# Minibinder mutations against a Lactococcus ArsC/Spx/MgsR family protein

The target was an ArsC/Spx/MgsR family protein from Lactococcus.

Target sequence: MITLYYDRGSNSCEKAINWLKMHEIKFIKKHVSKLPKSELVNMLHLTENGFDDILKRTSKAGAEVRRAVAQLEKASFEEAVNFILTHTNLLKVPIVINEEKLLIGYHSEEIRVFLSKEYRNAEVS

Starting binder: QSLRFQFLTRKQLEKPEVRALFEEYLAERGLTVESLSQEEINEAIDEANNSPEAERFVAVIRAQ

This is the structural model for those sequences.
Amino acid sequence: MITLYYDRGSNSCEKAINWLKMHEIKFIKKHVSKLPKSELVNMLHLTENGFDDILKRTSKAGAEVRRAVAQLEKASFEEAVNFILTHTNLLKVPIVINEEKLLIGYHSEEIRVFLSKEYRNAEVS
Amino acid sequence: QSLRFQFLTRKQLEKPEVRALFEEYLAERGLTVESLSQEEINEAIDEANNSPEAERFVAVIRAQ
């Protein structure tokens, strides 16, 4: 089952939601504040670079976000996970995830990893 | 920008040196990767990240 985590006011979230609907892909839509601990940990397992892959860039962020990210550099894994769960606005959106695949942001080619093999075969033909 | 403190992730096990260390970590505990389900592998990674052993993995990951 695919779950999409969104935040309001995100054009990329809107694009990803519309893409999944247009391709008739079944998914659950949840606000990013509803991200459970177990799924955040699973997200991290699917990343190449851990927290760096899932957090908003600090160079364009206000002081509050930059201070929060600096705290993570000194945190244990458990502390960092718990901190993010109480500050989900720090996460990049959309988050499109199942048990094996993770896509962060809207990318028209990369989101195709969520197409079934049968759908991709029919599209080619 | 990089977070100073990185953690072992399942995707990093695709790197041979990281994989070898993880297999050694399991062997010290009487386990093999082949004997573990995906969920059990995730649990072992989580235990490693919350243990003193995390620093060994971080050192190897940073060297990649």

Every structure and every effect on binding described here was predicted by computation, not measured.

## The binder's N-terminal loop and helix 1

The first variant put arginine in place of Lys15, in the loop after the binder's helix 1, and was predicted to be neutral. The positive charge was preserved, and neither version could be placed reliably on the target. The starting design remained the template, meaning the best design so far, on which each variant was built.

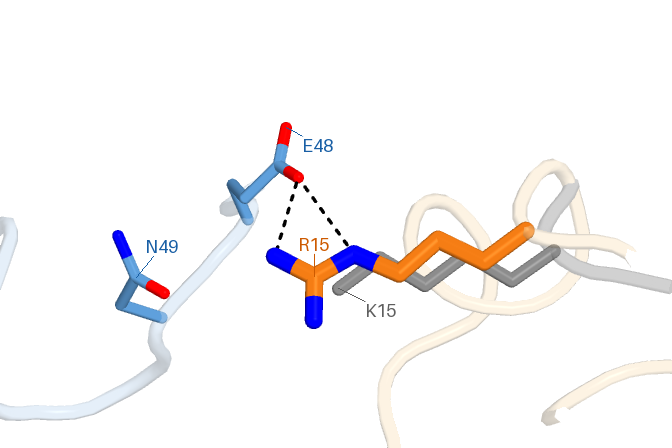
Arginine in place of Lys15 with target Glu48 and Asn49, showing the old side chain in gray, the new one in orange and the target's residues in blue. Throughout, dashed lines are the polar contacts of just the one model drawn; some don't hold up in repeat predictions, and the text doesn't count them.

Isoleucine in place of Leu3, in the binder's N-terminal loop, was predicted to be tolerated, with no gain. The mutation moved a branch in a hydrophobic side chain without changing its size, and the binding position stayed uncertain.

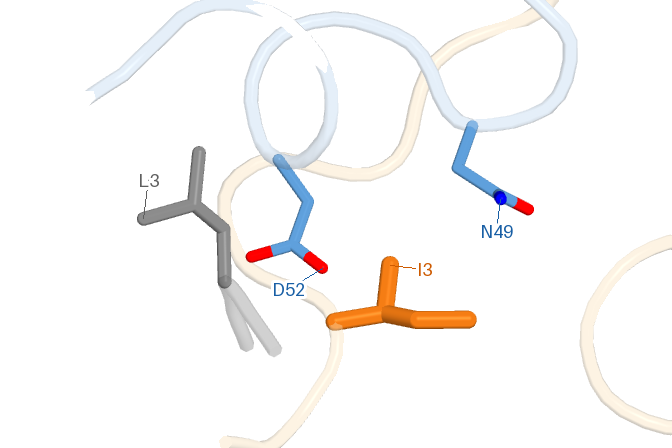
Isoleucine in place of Leu3 with target Asn49 and Asp52, the old binder laid onto the new pose.

Tyrosine in place of the loop's Phe7, together with valine in place of Lys11 in helix 1, left predicted affinity about the same. One mutation kept an aromatic ring and the other removed a charge. With no dependable complex, this said little about either position.

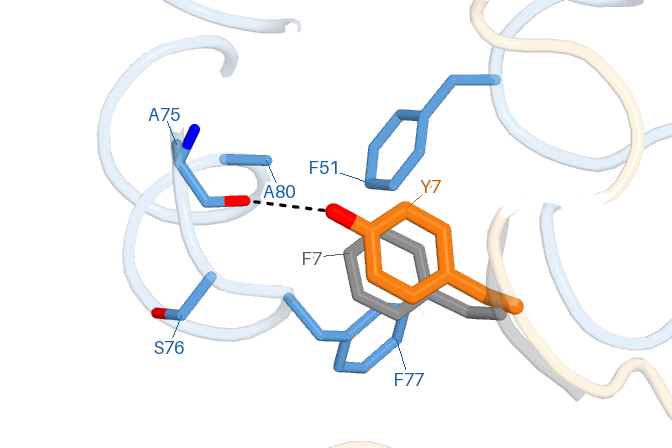
Tyrosine in place of Phe7, with target Phe51, Ser76 and Phe77.

With phenylalanine in place of the loop's Arg4 and valine in place of Ile45 in helix 3, predicted affinity was lower. The pair traded a charge for a ring and shortened a hydrophobic side chain. There were no trustworthy contacts to explain the loss, and neither mutation could be singled out.

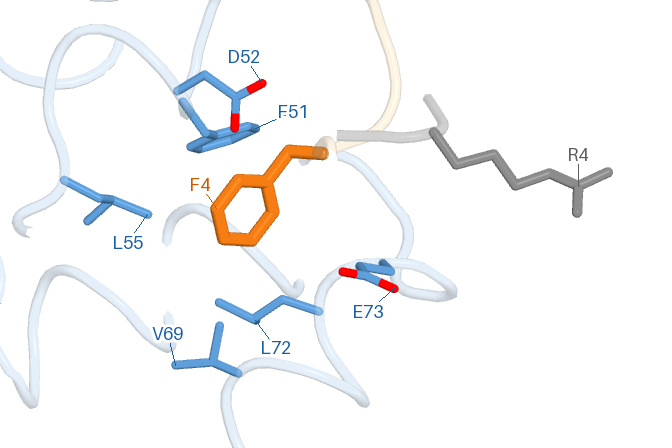
Phenylalanine in place of Arg4 with target Phe51, Leu55, Leu72 and Glu73, the old binder laid onto the new pose.

Asparagine in place of Gln12, in helix 1, was predicted to be neutral. It offered the same amide on a shorter side chain, and the binder still had no well-defined place on the target.

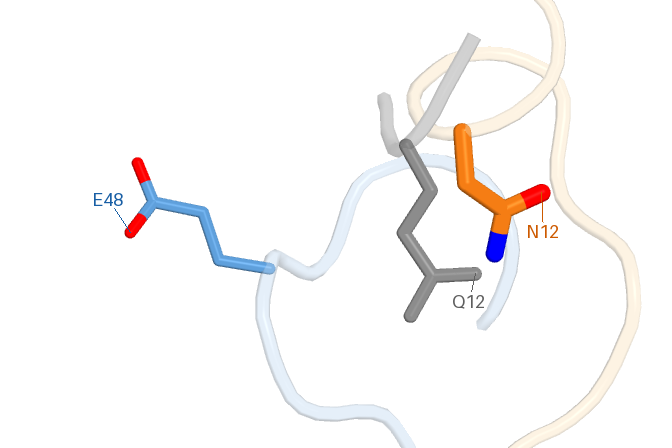
Asparagine in place of Gln12, with target Glu48.

A variant with leucine in place of Arg10 and glutamate in place of Lys11, both in helix 1, was predicted to be deleterious. It removed two positive charges and added a negative one. That might have been unfavorable near acidic target residues, but both poses were too uncertain to support an explanation.

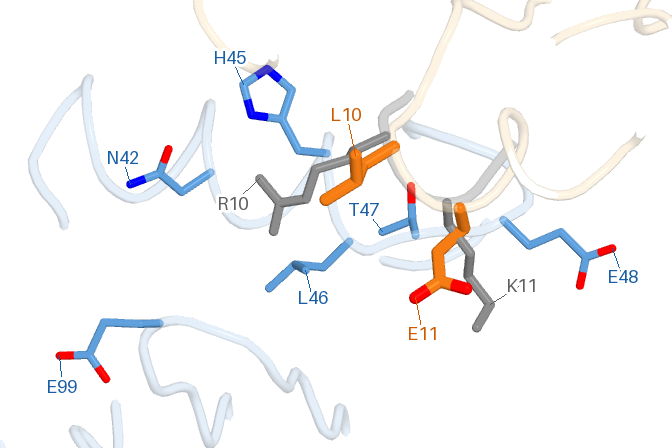
Leucine in place of Arg10 and glutamate in place of Lys11, with target His45, Leu46, Thr47 and Glu48.

For methionine in place of Gln12, predicted affinity was higher. The binder now had a credible pose, with Met12 resting against target Asn49 in a surface loop. Since neither glutamine nor asparagine had achieved this, a flexible, nonpolar side chain probably suited the spot better than an amide, being cheaper to strip of water. This variant became the template.

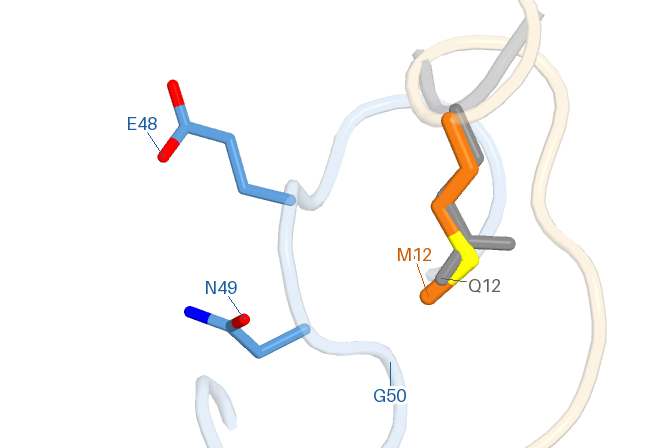
Methionine in place of Gln12, with target Glu48, Asn49 and Gly50.

Valine in place of Leu8, in the N-terminal loop, was predicted to be damaging. Leu8 had only grazed target His45, yet the variant could no longer be positioned with confidence. So faint a contact hardly explained the result. Leucine may instead have helped shape the loop in a way the shorter, beta-branched valine could not.

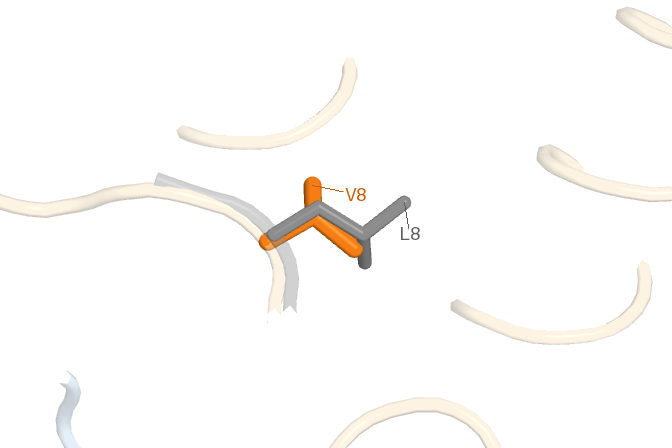
Valine in place of Leu8, with no target residue close enough to draw.

## Around the target's His45, Glu48 and Phe77

Glutamate in place of Asp46, in the binder's helix 3, was predicted to be highly advantageous. Aspartate had already made a hydrogen bond to target His45. Glutamate kept that bond and also made contact with target Val41, one helical turn away. Elsewhere, binder Gln6 settled against target Glu73 and hydrogen-bonded to its backbone, while binder Phe5 left target Leu55.

The extra methylene probably let the carboxylate hold the histidine while the binder seated itself better. This variant, carrying Met12 and Glu46, became the template.

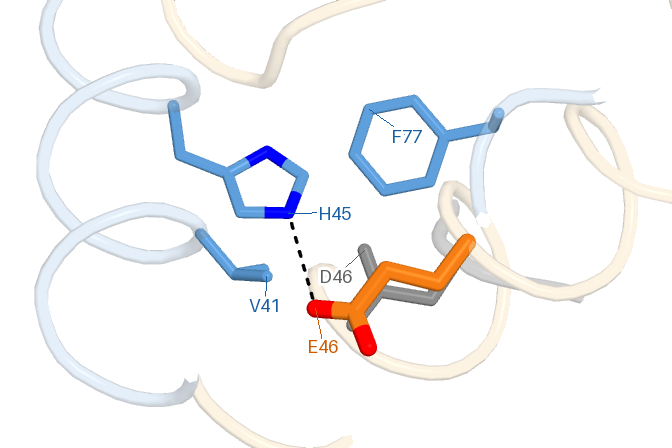
Glutamate in place of Asp46, with target Val41, His45 and Phe77.

Predicted affinity was far lower with glutamate in place of Phe7. In the template, this loop residue had nestled against target Phe51, Ser76 and Phe77, whereas the variant had no reliable pose. A carboxylate was presumably a poor substitute on that largely aromatic patch, where it would give up water without gaining a charged partner.

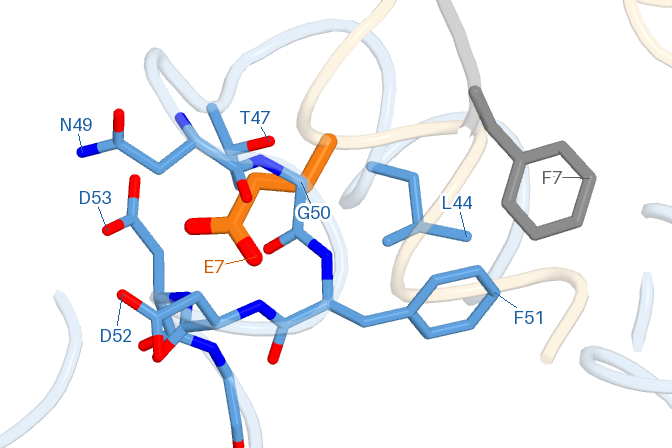
Glutamate in place of Phe7 with target Leu44, Phe51 and Asp52, the variant laid onto the earlier design's pose.

Aspartate in place of Glu53, in helix 4, was predicted to be tolerated, leaving affinity about level. Neither side chain made a lasting contact with the target, so shortening it while keeping the charge apparently mattered little. The template stayed as it was.

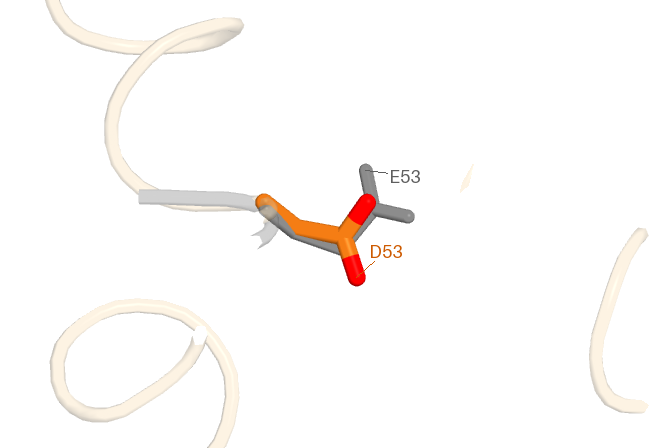
Aspartate in place of Glu53, with no target residue close enough to draw.

Glutamate in place of Lys15 was predicted to be strongly deleterious. The lysine had only brushed target Glu48, but reversing its charge left the binding position unresolved. Repulsion between the two glutamates was a plausible cause, since charges act beyond direct contact. The earlier neutral result with arginine fitted this reading, although it came from a binder with no settled pose.

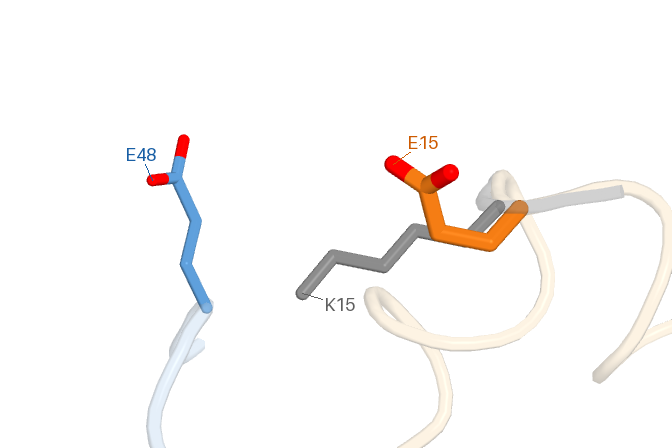
Glutamate in place of Lys15, with target Glu48.

With alanine in place of Phe7, predicted affinity was much lower. Alanine still touched target Phe77 but lost Phe51 and Ser76. Binder Gln6 also let go of target Glu73 and hydrogen-bonded to the backbone of target Asn49 instead. Because alanine brought no charge, the result suggested that losing the ring was costly in itself: a methyl group could not span the patch.

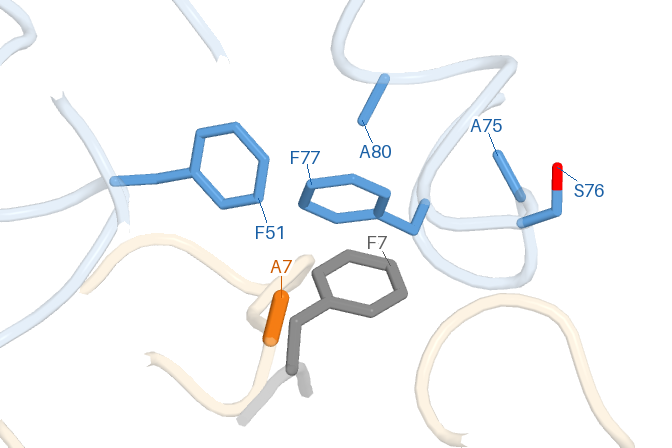
Alanine in place of Phe7, with target Phe51, Ser76 and Phe77.

Glutamine in place of Glu46 was predicted to be very damaging. The side chain gave up target Val41 and its hydrogen bond to target His45, lying against target Phe77 and hydrogen-bonding to target Glu78 instead. Binder Gln6 lost its packing against target Glu73, and the backbone of binder Arg10 switched its hydrogen bond to the backbone of His45. Glutamine is about as long as glutamate, so the carboxylate seemed to be what kept this position on the histidine.

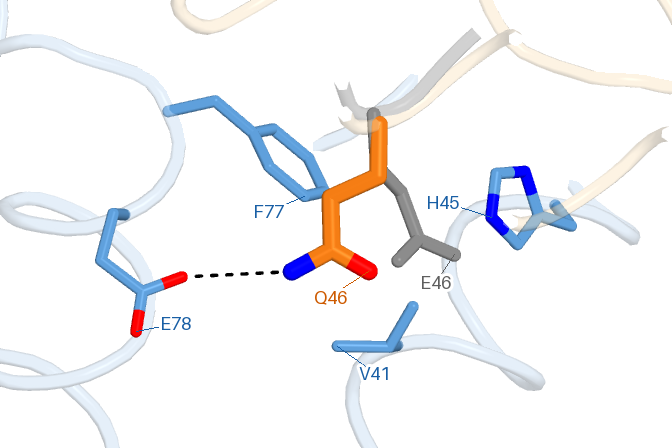
Glutamine in place of Glu46, with target Val41, His45, Phe77 and Glu78.

Serine in place of Glu46 gave a far lower predicted affinity. It made only a glancing contact with target His45, without the hydrogen bond or the contact with target Val41, and binder Gln6 again lost its packing against target Glu73. Together, the substitutions suggested a need for both reach and charge. Aspartate had the charge, glutamine the reach, and serine neither.

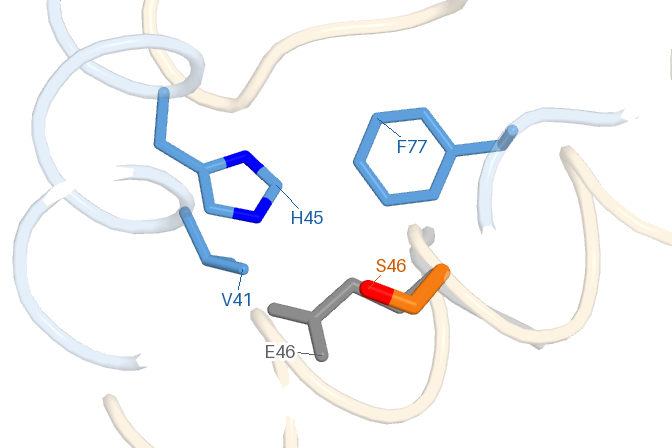
Serine in place of Glu46, with target Val41, His45 and Phe77.

## The binder's loop and helices at and beyond the rim

Glutamine in place of Arg4, combined with valine in place of Lys11, was predicted to be highly deleterious. Arg4 had only skimmed target Asn49 and Asp52. Lys11 had lain along target Leu46, Thr47 and Glu48, with a main-chain hydrogen bond to the backbone of target His45. The variant had no dependable pose.

Valine is short and less suited to a helix, and both mutations removed positive charge near acidic target residues. Either could have been responsible. Val11 had appeared in an earlier neutral pair, but that binder had no defined interface to lose.

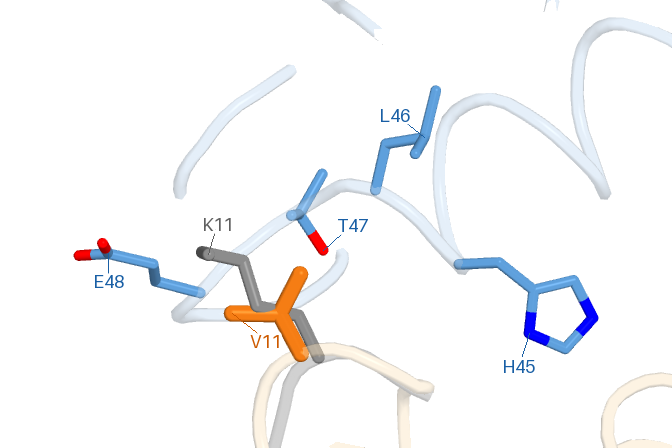
Valine in place of Lys11, with target His45, Leu46, Thr47 and Glu48.

For tyrosine in place of the binder's Asn42, in helix 3, predicted affinity was much lower. The asparagine had sat against target His45, and with tyrosine the complex became uncertain. The bulky ring may have crowded a histidine that binder Lys11 and Glu46 also had to reach.

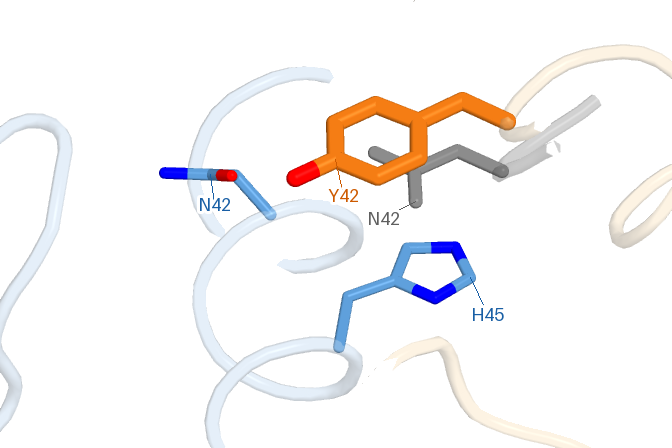
Tyrosine in place of binder Asn42, with target Asn42 and His45.

Valine in place of Leu3 was predicted to be damaging. Leucine had leaned on target Leu72, while valine made no consistent contact. Binder Phe5 picked up target Leu55 and Leu72, but binder Gln6 lost both its packing and its hydrogen bond at target Glu73. Valine was probably too short to hold the loop in the same arrangement, which fitted the earlier tolerance of the leucine-sized isoleucine.

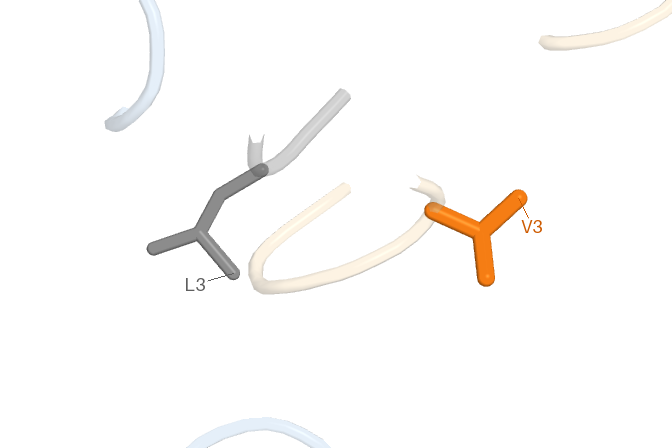
Valine in place of Leu3, the old binder laid onto the new pose, with no target residue close enough to draw.

Valine in place of Ile41 in helix 3, together with alanine in place of Val58 in helix 4, was predicted to be beneficial. Neither binder position held a steady contact with the target before or after. The interface changed at the N-terminal loop, where Phe5 gained target Leu72 and Glu73 as Gln6 gave up its contacts with Glu73. The smaller side chains may have adjusted the binder's own packing, but the contacts did not establish a cause, and neither mutation was tested alone. Both were carried forward.

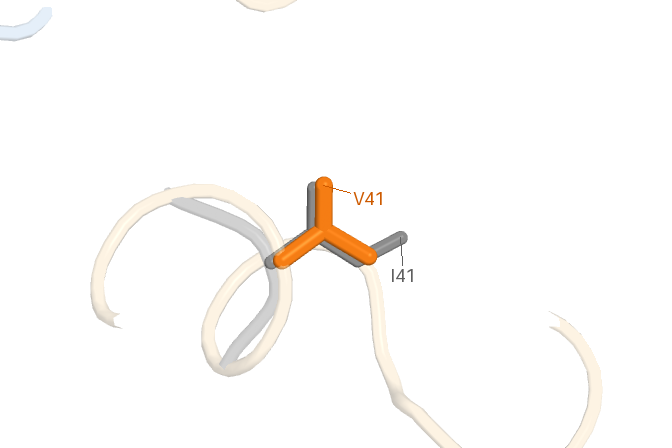
Valine in place of Ile41, with no target residue close enough to draw.

## What this target wants from a binder

The best design overall carried Met12, Val41, Glu46 and Ala58. Its predicted affinity was far higher than that of the starting design, and its interface was modelled with confidence.

Final binder: QSLRFQFLTRKMLEKPEVRALFEEYLAERGLTVESLSQEEVNEAIEEANNSPEAERFAAVIRAQ

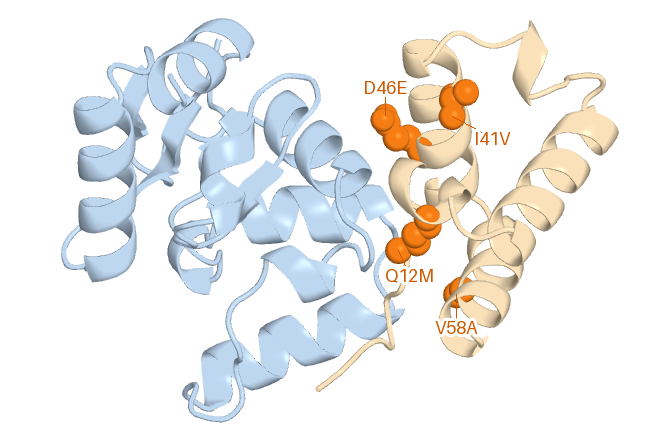
The whole final complex, with the target in pale blue, the binder in pale orange and the side chains that differ from the start as orange spheres.

The predictions favored a binder that surrounded target His45. Binder Glu46 hydrogen-bonded to it while touching target Val41 and Phe77, and that position did best with a long, acidic side chain. Binder Thr9, Asn42 and Ile45 lay against the histidine, and Arg10 and Lys11 held it through backbone hydrogen bonds. At position 42, the compact asparagine was preferred to tyrosine.

The target's hydrophobic patch favored large nonpolar side chains on the binder's N-terminal loop. Phe7 covered target Phe51, Ser76 and Phe77, and the evidence for keeping its ring was strong. Phe5, never mutated, covered target Phe51, Leu55, Leu72 and Glu73. From helix 3, binder Asn49 and Asn50 also met target Phe77, with Asn50 hydrogen-bonding to the backbone of target Glu78.

Along target Glu48 and Asn49, the predictions favored methionine over an amide at binder position 12, and lysine over glutamate at 15. Binder Arg4 formed a salt bridge with target Glu73 in the final model, so keeping it and Lys11 looked prudent, though neither was mutated alone.

The predictions argued against shortening or neutralizing Glu46, putting a small or acidic residue at 7, adding bulk at 42, placing an acid at 15, or trimming Leu3 or Leu8 to valine.